The starting design is a 90-residue helical minibinder that lays its second and fourth helices against a largely helical face of its target, a DUF3024 domain-containing protein. All structures and binding outcomes here are computed predictions, not measurements.

Target: MATPELVNSNLQQLVAAAADLCRKPWRHAVLPLDDAQRCDDCNLRLEVRKADGERYPAADLEIEIYRSGDDLNLTLAWCHDEQRPLLWQGNHPVWMEPESGLRCERPVDGAPLEALARRLRALLVPLD

Starting design: SKYEEFFRGFLAMNFESLSPSEIFSALLLALFHFRNAVEAGDTSFLNEEILSQLEKGLEILKKSGKFSEDIIEILEDNIEEFREFLEANQ

Here is the predicted structure of the unmutated complex.
């Protein structure tokens, strides 16, 4: 019998694994931001270090994962740069300006965030 | 070690009893722990049996048709890195 813990691994480890694959050569540590009541919600912070172990806060992300009915949605944003756009990922990616909420173009370094969002959806939405 | 313990469990998995999503999770975790084991210098237990299990899982995911080409390609690339590690440390 497969080990349930291995197959249903801690969400934090799976998020870290996906981020490491999408944002090479960086390494990611995943920290929960809230856990008071999880009604199909979680908020995570990804803390980035370079290959040599040095912290790289400029690349840190906040990720919100939530369900609305049967829809899984993610938001990804740079923790420490309130001027940068955020990614909203439902079935399709949408980039938005942080204060106005208006749709904008994908930023130059946005492709790795889109890749991460797709992988997290693949892990969290049943594919069967 | 904790890495060796993980891979012992990974080798014992019966992928035929797992959903494609569960196999995907297992492959991601295996590649994550591989990278961690290399960084820790704790790699004596990494072997061809682990590689065979990684390749078996990937083949099942490919045949399922449920994963995009970019996800499959990333898994392929990282499994190839594992293979290259084994060859370099023969």
């Amino acid at each position: 019998m497969a080990t349930p813990e291995l197959v249903n691994s801690n969400l934090q480890q799976l998020v870290a694994a996906a981020a490491d694959l999408c944002r090479k050569p960086w390494r990611h540590a995943v920290l929960p931001l809230d856990d008071a009541q999880r009604c199909d919600d979680c908020n995570l912070r990804l803390e980035v270090r370079k290959a040599d172990g040095e912290r790289y806060p400029a690349a840190d992300l906040e990720i919100e994962i939530y369900r609305s009915g049967d829809d899984l949605n993610l938001t990804l944003a740079w923790c420490h740069d309130e001027q940068r756009p955020l990614l909203w990922q439902g079935n399709h990616p949408v980039w938005m300006e942080p204060e106005s909420g208006l749709r904008c173009e994908r930023p130059v370094d946005g492709a790795p965030l889109e890749a991460l969002a797709r992988r997290l959806r693949a892990l969290l939405v049943p594919l069967d | 070690s904790k890495y060796e313990e993980f891979f012992r469990g990974f080798l014992a998995m019966n992928f035929e009893s797992l959903s494609p999503s569960e196999i995907f999770s297992a492959l991601l975790l295996a590649l994550f722990h591989f990278r961690n084991a290399v960084e820790a210098g704790d790699t004596s237990f990494l072997n061809e049996e682990i590689l065979s299990q990684l390749e078996k899982g990937l083949e099942i995911l490919k045949k399922s048709g449920k994963f995009s080409e970019d996800i499959i390609e990333i898994l392929e690339d990282n499994i190839e890195e594992f293979r290259e590690f084994l060859e370099a440390n023969q």

Along binder helix 2, Phe24, Leu28, Leu29 and Phe32 cover a target patch rich in alanine and leucine, while Asn36 and Glu39 meet target Arg27. On helix 4, Asp70 pairs with target Arg118 and Arg119, and Glu81 with target Lys24. This is the first working design, and each variant is built from and compared with the best one so far. Mutations always refer to the binder.

## Variant 1

Q: Phe24 rests against target Ala122 and Leu123, while Lys66, in a loop, touches target Leu127 and hydrogen bonds to its backbone. What do F24I and K66A do?

A: They are predicted to weaken binding greatly, leaving no reliable pose. Alanine cannot make lysine's side-chain hydrogen bond, and beta-branched isoleucine may suit helix 2 poorly. Either could be responsible.

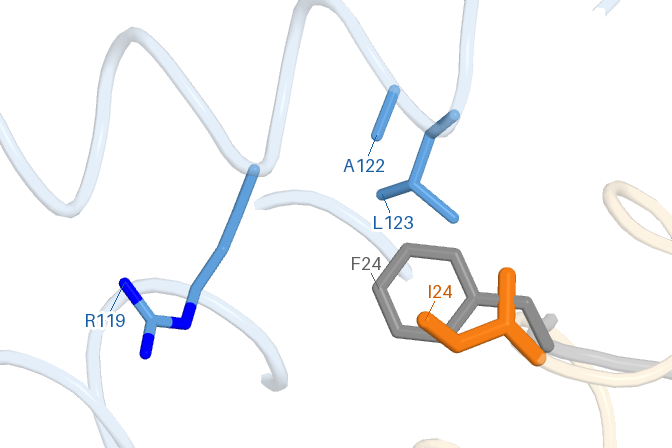
F24I laid onto the earlier pose, with the old side chain gray, the new one orange and target Arg119, Ala122 and Leu123 blue. Each close-up shows one of several predicted models, with close polar atoms joined by dashes; the text counts only contacts that most of the models share.

## Variant 2

Q: Neither Phe6 in helix 1 nor Leu18 in a loop has a steady target contact. How do F6L and L18Y fare?

A: The pair is predicted to be very harmful, and the binder's placement becomes uncertain. The contacts do not explain this, though the binder's own packing may be disturbed.

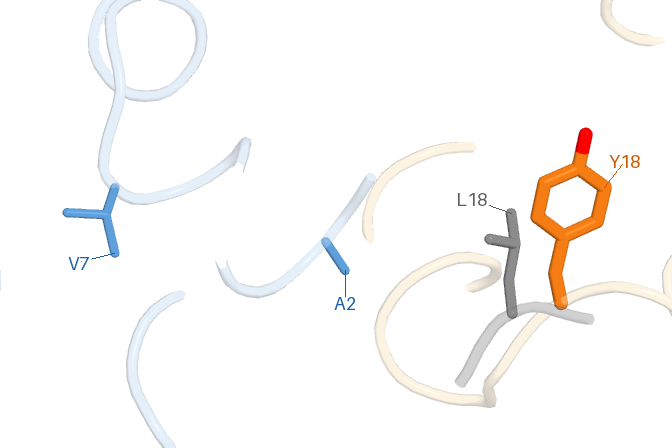
L18Y, shown with target Ala2 and Val7.

## Variant 3

Q: Loop residue Met13 has no regular partner, and Ile71 on helix 4 grazes target Arg119 and Ala122. What follows from M13L and I71L?

A: Predicted binding is far weaker, with no dependable docking. Both mutations preserve hydrophobic character, so side-chain shape may matter at one or both sites.

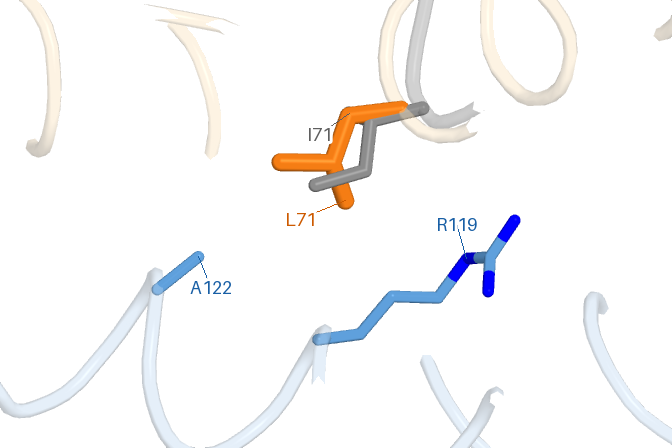
I71L laid onto the earlier pose, with target Arg119 and Ala122.

## Variant 4

Q: On helix 2, Pro20 touches target Asp128 and Leu28 touches target Leu123. What about P20L with L28F?

A: Together they are predicted to be very harmful. No clear complex emerges, so the effect of removing a rigid proline near the helix's start cannot be separated from that of adding a ring.

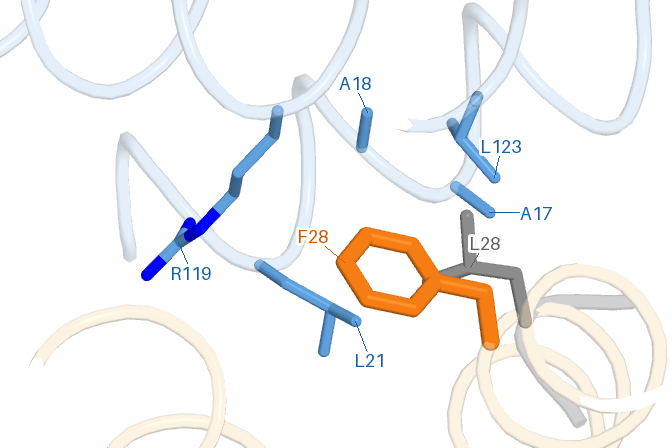
L28F among target Ala17, Ala18, Leu21 and Leu123.

## Variant 5

Q: Phe32 on helix 2 covers target Ala16 and Ala17, and Ile74 on helix 4 meets target Leu21 and Arg119. What happens with F32W and I74V?

A: They are predicted to strengthen binding greatly, and both enter the working design. Trp32 keeps the alanine contacts, reaches target Gln13 and Asp20, and hydrogen bonds to Asp20. Val74 retains target Arg119, but both it and binder Asn78 lose touch with target Leu21. Binder Leu28 gains target Ala18.

Tryptophan plausibly suits this spot because its broad ring covers small side chains while its NH, which phenylalanine lacks, can bond to the neighboring acid. Valine's share of the gain remains unknown.

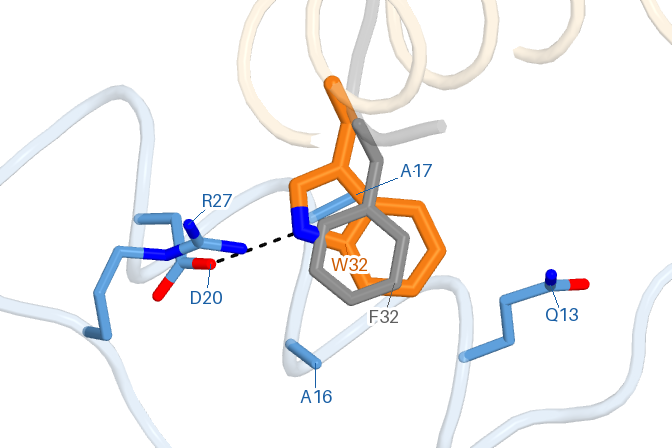
F32W with target Gln13, Ala16, Ala17 and Asp20.

## Variant 6

Q: In the new working design, Ser21 hydrogen bonds to the backbone of target Leu127, and Phe24 meets target Ala122 and Leu123. Arg35 bonds to the backbone of target Asp20 and lies against target Lys24, near the like charge of target Arg27. How does helix 2 take S21D, F24L and R35Q?

A: The combination is predicted to be very harmful, yielding no settled pose. Aspartate lacks serine's donor hydroxyl and glutamine lacks arginine's reach, so lost hydrogen bonds may contribute.

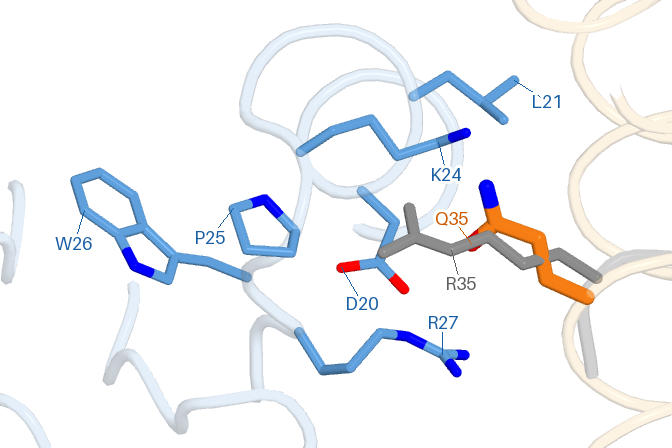
R35Q with target Asp20, Leu21, Lys24 and Arg27.

## Variant 7

Q: Leu28 now nestles among target Ala17, Ala18, Leu21 and Leu123, and Arg35 bonds to target Asp20. Asp70 has a salt bridge to target Arg118 and a backbone hydrogen bond with target Arg119. What do L28F, R35M and D70S bring?

A: Binding is predicted to weaken sharply, and the binder cannot be placed reliably. Losing polar links on both helices is one possible cause.

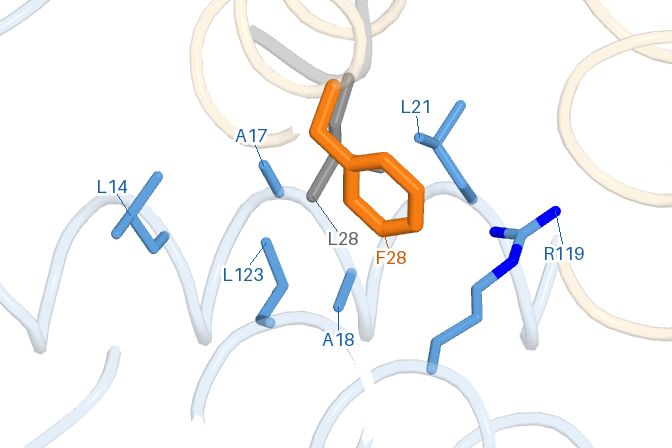
L28F with target Ala17, Ala18, Leu21 and Leu123.

## Variant 8

Q: Leu28 occupies that same nonpolar patch, while Gln53 on helix 3 has no lasting target contact. What is the effect of L28F with Q53K?

A: It is predicted to be very harmful. Phe28 keeps leucine's partners and adds target Arg119, while Lys53 stays off the interface. The contacts give no clear reason, but they show that touching more of the target need not help.

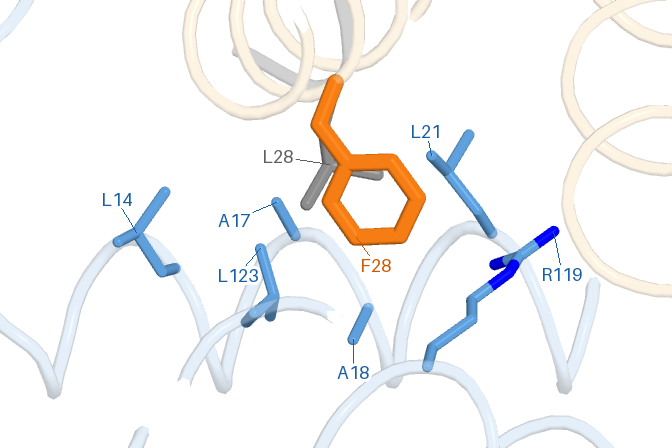
L28F beside target Ala17, Ala18, Leu21, Arg119 and Leu123.

## Variant 9

Q: Leu28 lies by target Leu21 and Leu123, and Arg35 engages target Asp20 and Lys24. How do L28F and R35Q perform together?

A: They are predicted to weaken binding substantially. Phe28 touches the same residues as leucine, but Gln35 only brushes target Leu21 and Lys24, and binder Glu22 leaves target Val7. In this setting, easing the repulsion from target Arg27 apparently fails to offset the other changes.

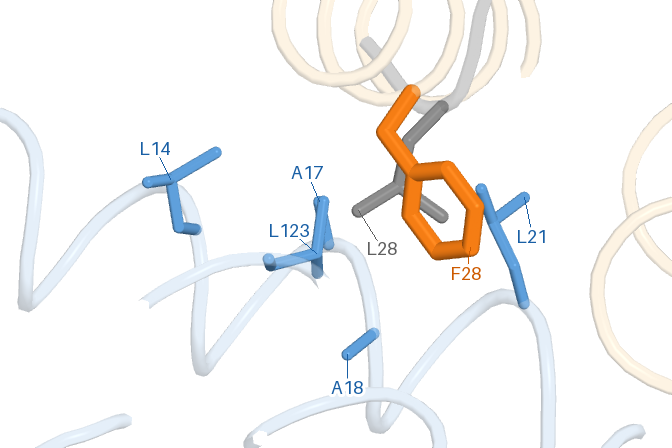
L28F amid target Leu14, Ala17, Ala18, Leu21 and Leu123.

## Variant 10

Q: With Leu28 on the nonpolar patch and Asp70 paired with target Arg118, what comes of L28I and D70Y?

A: The prediction is much weaker binding. Ile28 meets target Ala17, Leu21 and Arg119 but loses Ala18 and Leu123, and Tyr70 merely skims target Arg118. Binder Leu29 gains target Leu6, while binder Glu22 loses target Val7. The missing salt bridge and shifted packing could both contribute.

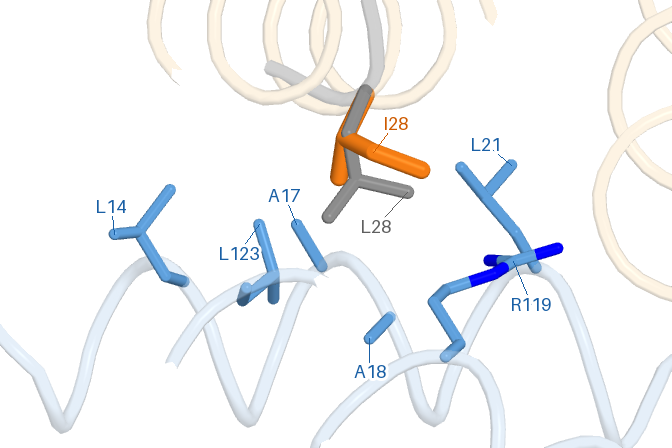
L28I with target Ala17, Ala18, Leu21, Arg119 and Leu123.

## Variant 11

Q: In the working design, Met13 lies against target Thr3, Leu6 and Val7, while Trp32 spans target Gln13, Ala16, Ala17 and Asp20. What about M13Y and W32R?

A: These are predicted to be very harmful. Arg32 keeps the alanines, forms a salt bridge with target Asp20 and bonds to the backbone of target His28, but approaches the positive target Arg27. Tyr13 hardly reaches target Leu6. Binder Ser25 gains target Leu14, while binder Phe6 and Glu22 lose target Leu6 and Val7. Lost packing and repulsion may outweigh the new bonds.

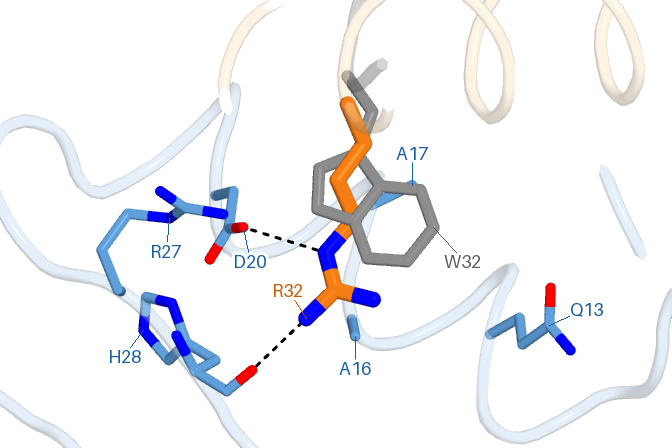
W32R with target Ala16, Ala17, Asp20, Arg27 and His28.

## Variant 12

Q: Pro20 now has no steady partner, and Ser21 bonds to the backbone of target Leu127. What do P20L and S21F do?

A: They are predicted to weaken binding, though less severely than the preceding variant. Leu20 grazes target Asp128, and Phe21 rests on target Leu123. That nonpolar contact may be a poor trade for serine's hydrogen bond.

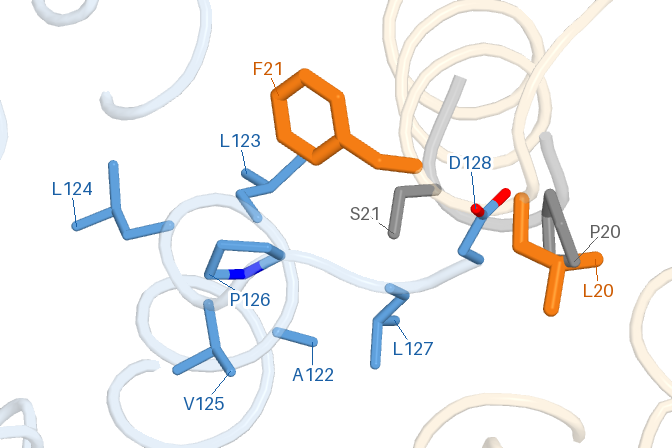
S21F and P20L with target Leu123, Leu127 and Asp128.

## Variant 13

Q: On helix 2, Leu31 touches target Leu21 and Glu39 pairs with target Arg27, while loop residue Phe67 leans on target Leu127. How do L31G, E39Y and F67L fare?

A: The set is predicted to be very harmful, with no convincing bound arrangement. Glycine removes a side chain and can loosen a helix, and tyrosine gives up a salt bridge, so several causes are plausible.

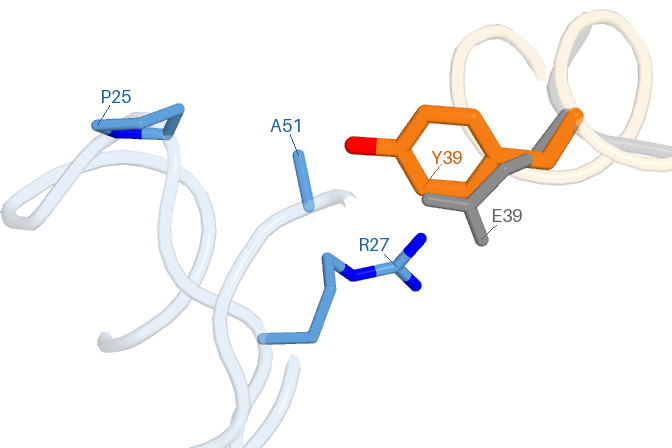
E39Y laid onto the earlier pose, with target Pro25, Arg27 and Ala51.

## Variant 14

Q: Ser19 and Pro20 sit where a loop enters helix 2, neither in steady contact with the target. What happens with S19T and P20E?

A: Binding is predicted to weaken greatly. Neither new residue engages the target consistently, so the contacts leave this unexplained. An altered start to the helix is one possibility.

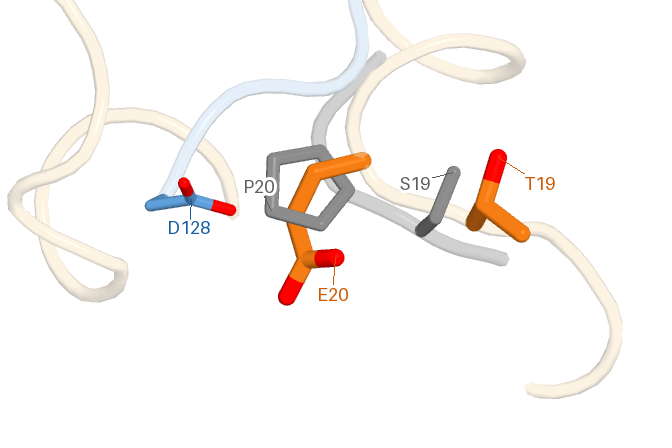
P20E and S19T with target Asp128.

## Variant 15

Q: Leu31 meets target Leu21, Glu39 pairs with target Arg27, and Lys66 holds target Leu127. What follows from L31W, E39Y and K66L?

A: Far weaker binding is predicted, and the pose is unresolved. Tryptophan may crowd its site, while the other mutations remove groups that supplied a salt bridge and a hydrogen bond.

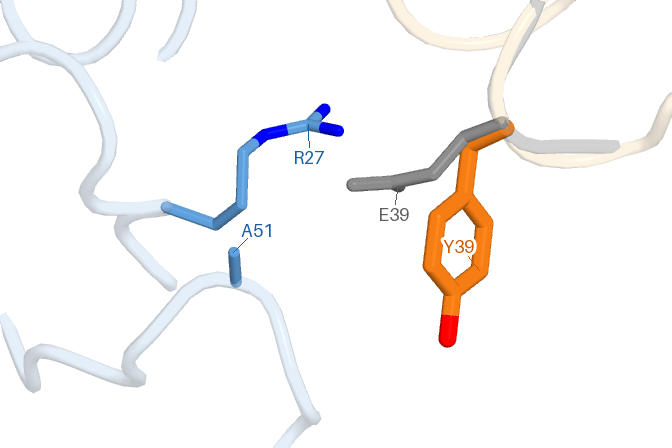
E39Y laid onto the earlier pose, with target Arg27 and Ala51.

## Variant 16

Q: Leu28 covers the nonpolar patch, Arg35 bonds to target Asp20, and Asp70 engages target Arg118 and Arg119. What about L28F, R35M and D70E?

A: This combination is predicted to be very harmful. Phe28 keeps leucine's partners, Met35 lies against target Asp20, Leu21 and Arg27, and Glu70 forms salt bridges with target Arg118 and Arg119. The former hydrogen bonds at positions 35 and 70 are gone, but these otherwise reasonable contacts hardly explain so large a loss.

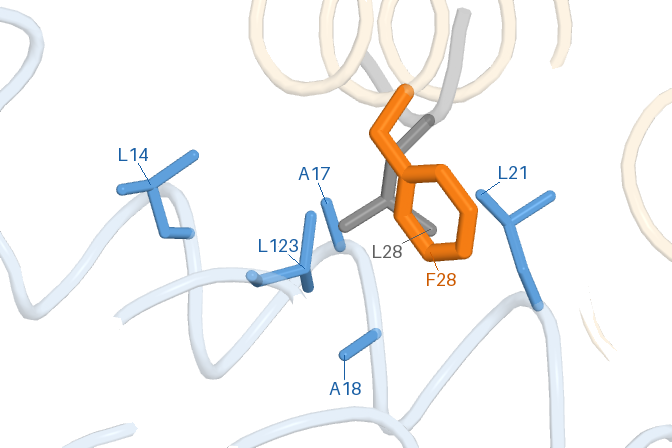
L28F near target Ala17, Ala18, Leu21 and Leu123.

## Variant 17

Q: Leu31 rests on target Leu21, and Trp32 covers target Ala16 and Ala17 while bonding to target Asp20. How do L31E and W32Y turn out?

A: They are predicted to weaken binding severely, with no trustworthy pose. Glutamate would put a charge against a nonpolar partner, and tyrosine may not reproduce tryptophan's bonding geometry.

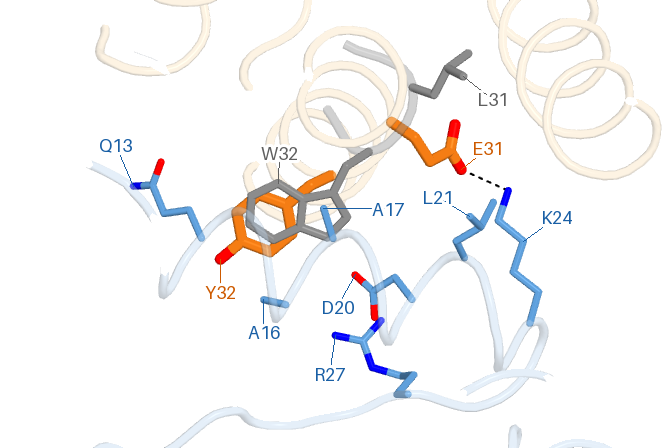
W32Y and L31E with target Ala16, Ala17, Asp20 and Leu21.

## Variant 18

Q: Trp32 stretches from target Gln13 to Asp20, and Asn78 on helix 4 hydrogen bonds to target Lys24. What do W32S and N78S bring?

A: The pair is predicted to be very harmful. Ser32 retains only target Ala17, Ser78 just brushes target Leu21 and Lys24, and binder Phe6 loses target Leu6. Both serines seem too short to maintain the earlier hydrogen bonds.

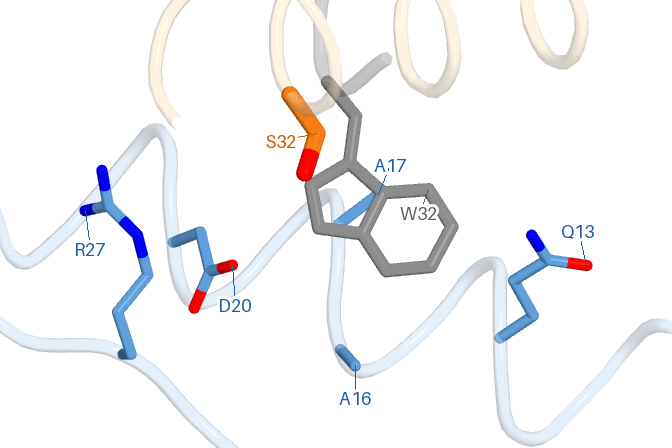
W32S with target Gln13, Ala16, Ala17 and Asp20.

## Variant 19

Q: Phe24 touches target Ala122 and Leu123, Leu28 sits among target Ala17, Ala18, Leu21 and Leu123, and Arg35 engages target Asp20 and Lys24. What results from F24L, L28F and R35Q?

A: Together they are predicted to be helpful, and all are carried forward. Leu24 keeps both partners, Phe28 meets target Ala18, Leu21 and Leu123, and Gln35 lightly touches target Asp20, Leu21, Lys24 and Arg27.

Only F24L separates this from variant 9, so it makes the difference in that background, although it did not save variant 6. Positions 24 and 28 lie a helical turn apart and share target Leu123, suggesting that a smaller residue at 24 accommodates a ring at 28.

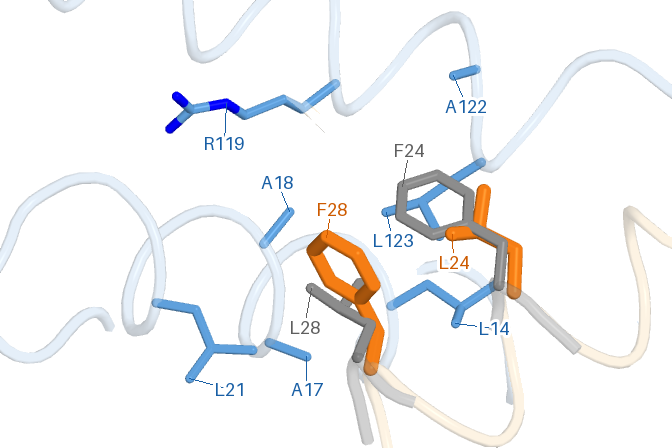
L28F and F24L with target Ala18, Leu21, Ala122 and Leu123.

## What this target wants

Variant 19 is the best design overall. It carries F24L, L28F, F32W, R35Q and I74V, and is predicted to bind far more strongly than the start, with a confidently modelled interface.

Final design: SKYEEFFRGFLAMNFESLSPSEILSALFLALWHFQNAVEAGDTSFLNEEILSQLEKGLEILKKSGKFSEDIIEVLEDNIEEFREFLEANQ

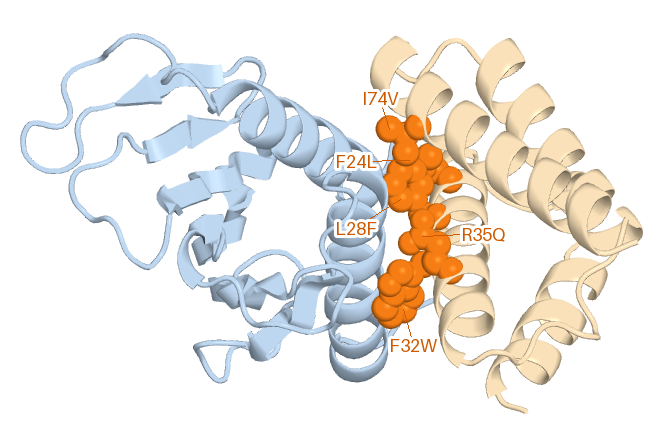
The final complex, with the target pale blue, the binder pale orange and side chains that differ from the start as orange spheres.

The predictions favor a hydrophobic stripe at binder positions 24, 28, 29, 31 and 32, covering the target's alanines and leucines. Tryptophan, introduced alongside Val74, appears to suit position 32 by combining broad packing with a hydrogen bond to target Asp20. Positions 24 and 28 are best chosen together: the favored designs have one leucine and one phenylalanine, and every variant with phenylalanine at both does poorly.

Around that stripe, the favored design meets positive target residues with acids and amides: Asn36 and Glu39 for target Arg27, Asn78 and Glu81 for target Lys24, and Asp70 for target Arg118 and Arg119. Binder Ile71 and Val74 add nonpolar contact with target Arg119. Binder Lys66 and Phe67 hold target Leu127, with the lysine also pairing with target Asp128.

The predictions disfavor variants that replace Trp32 or Leu31, remove the charges at 39, 66 or 70, or alter Pro20 and Ser21 at the start of helix 2. Those mutations all came in combinations, so they mark places for caution without proving any single residue essential.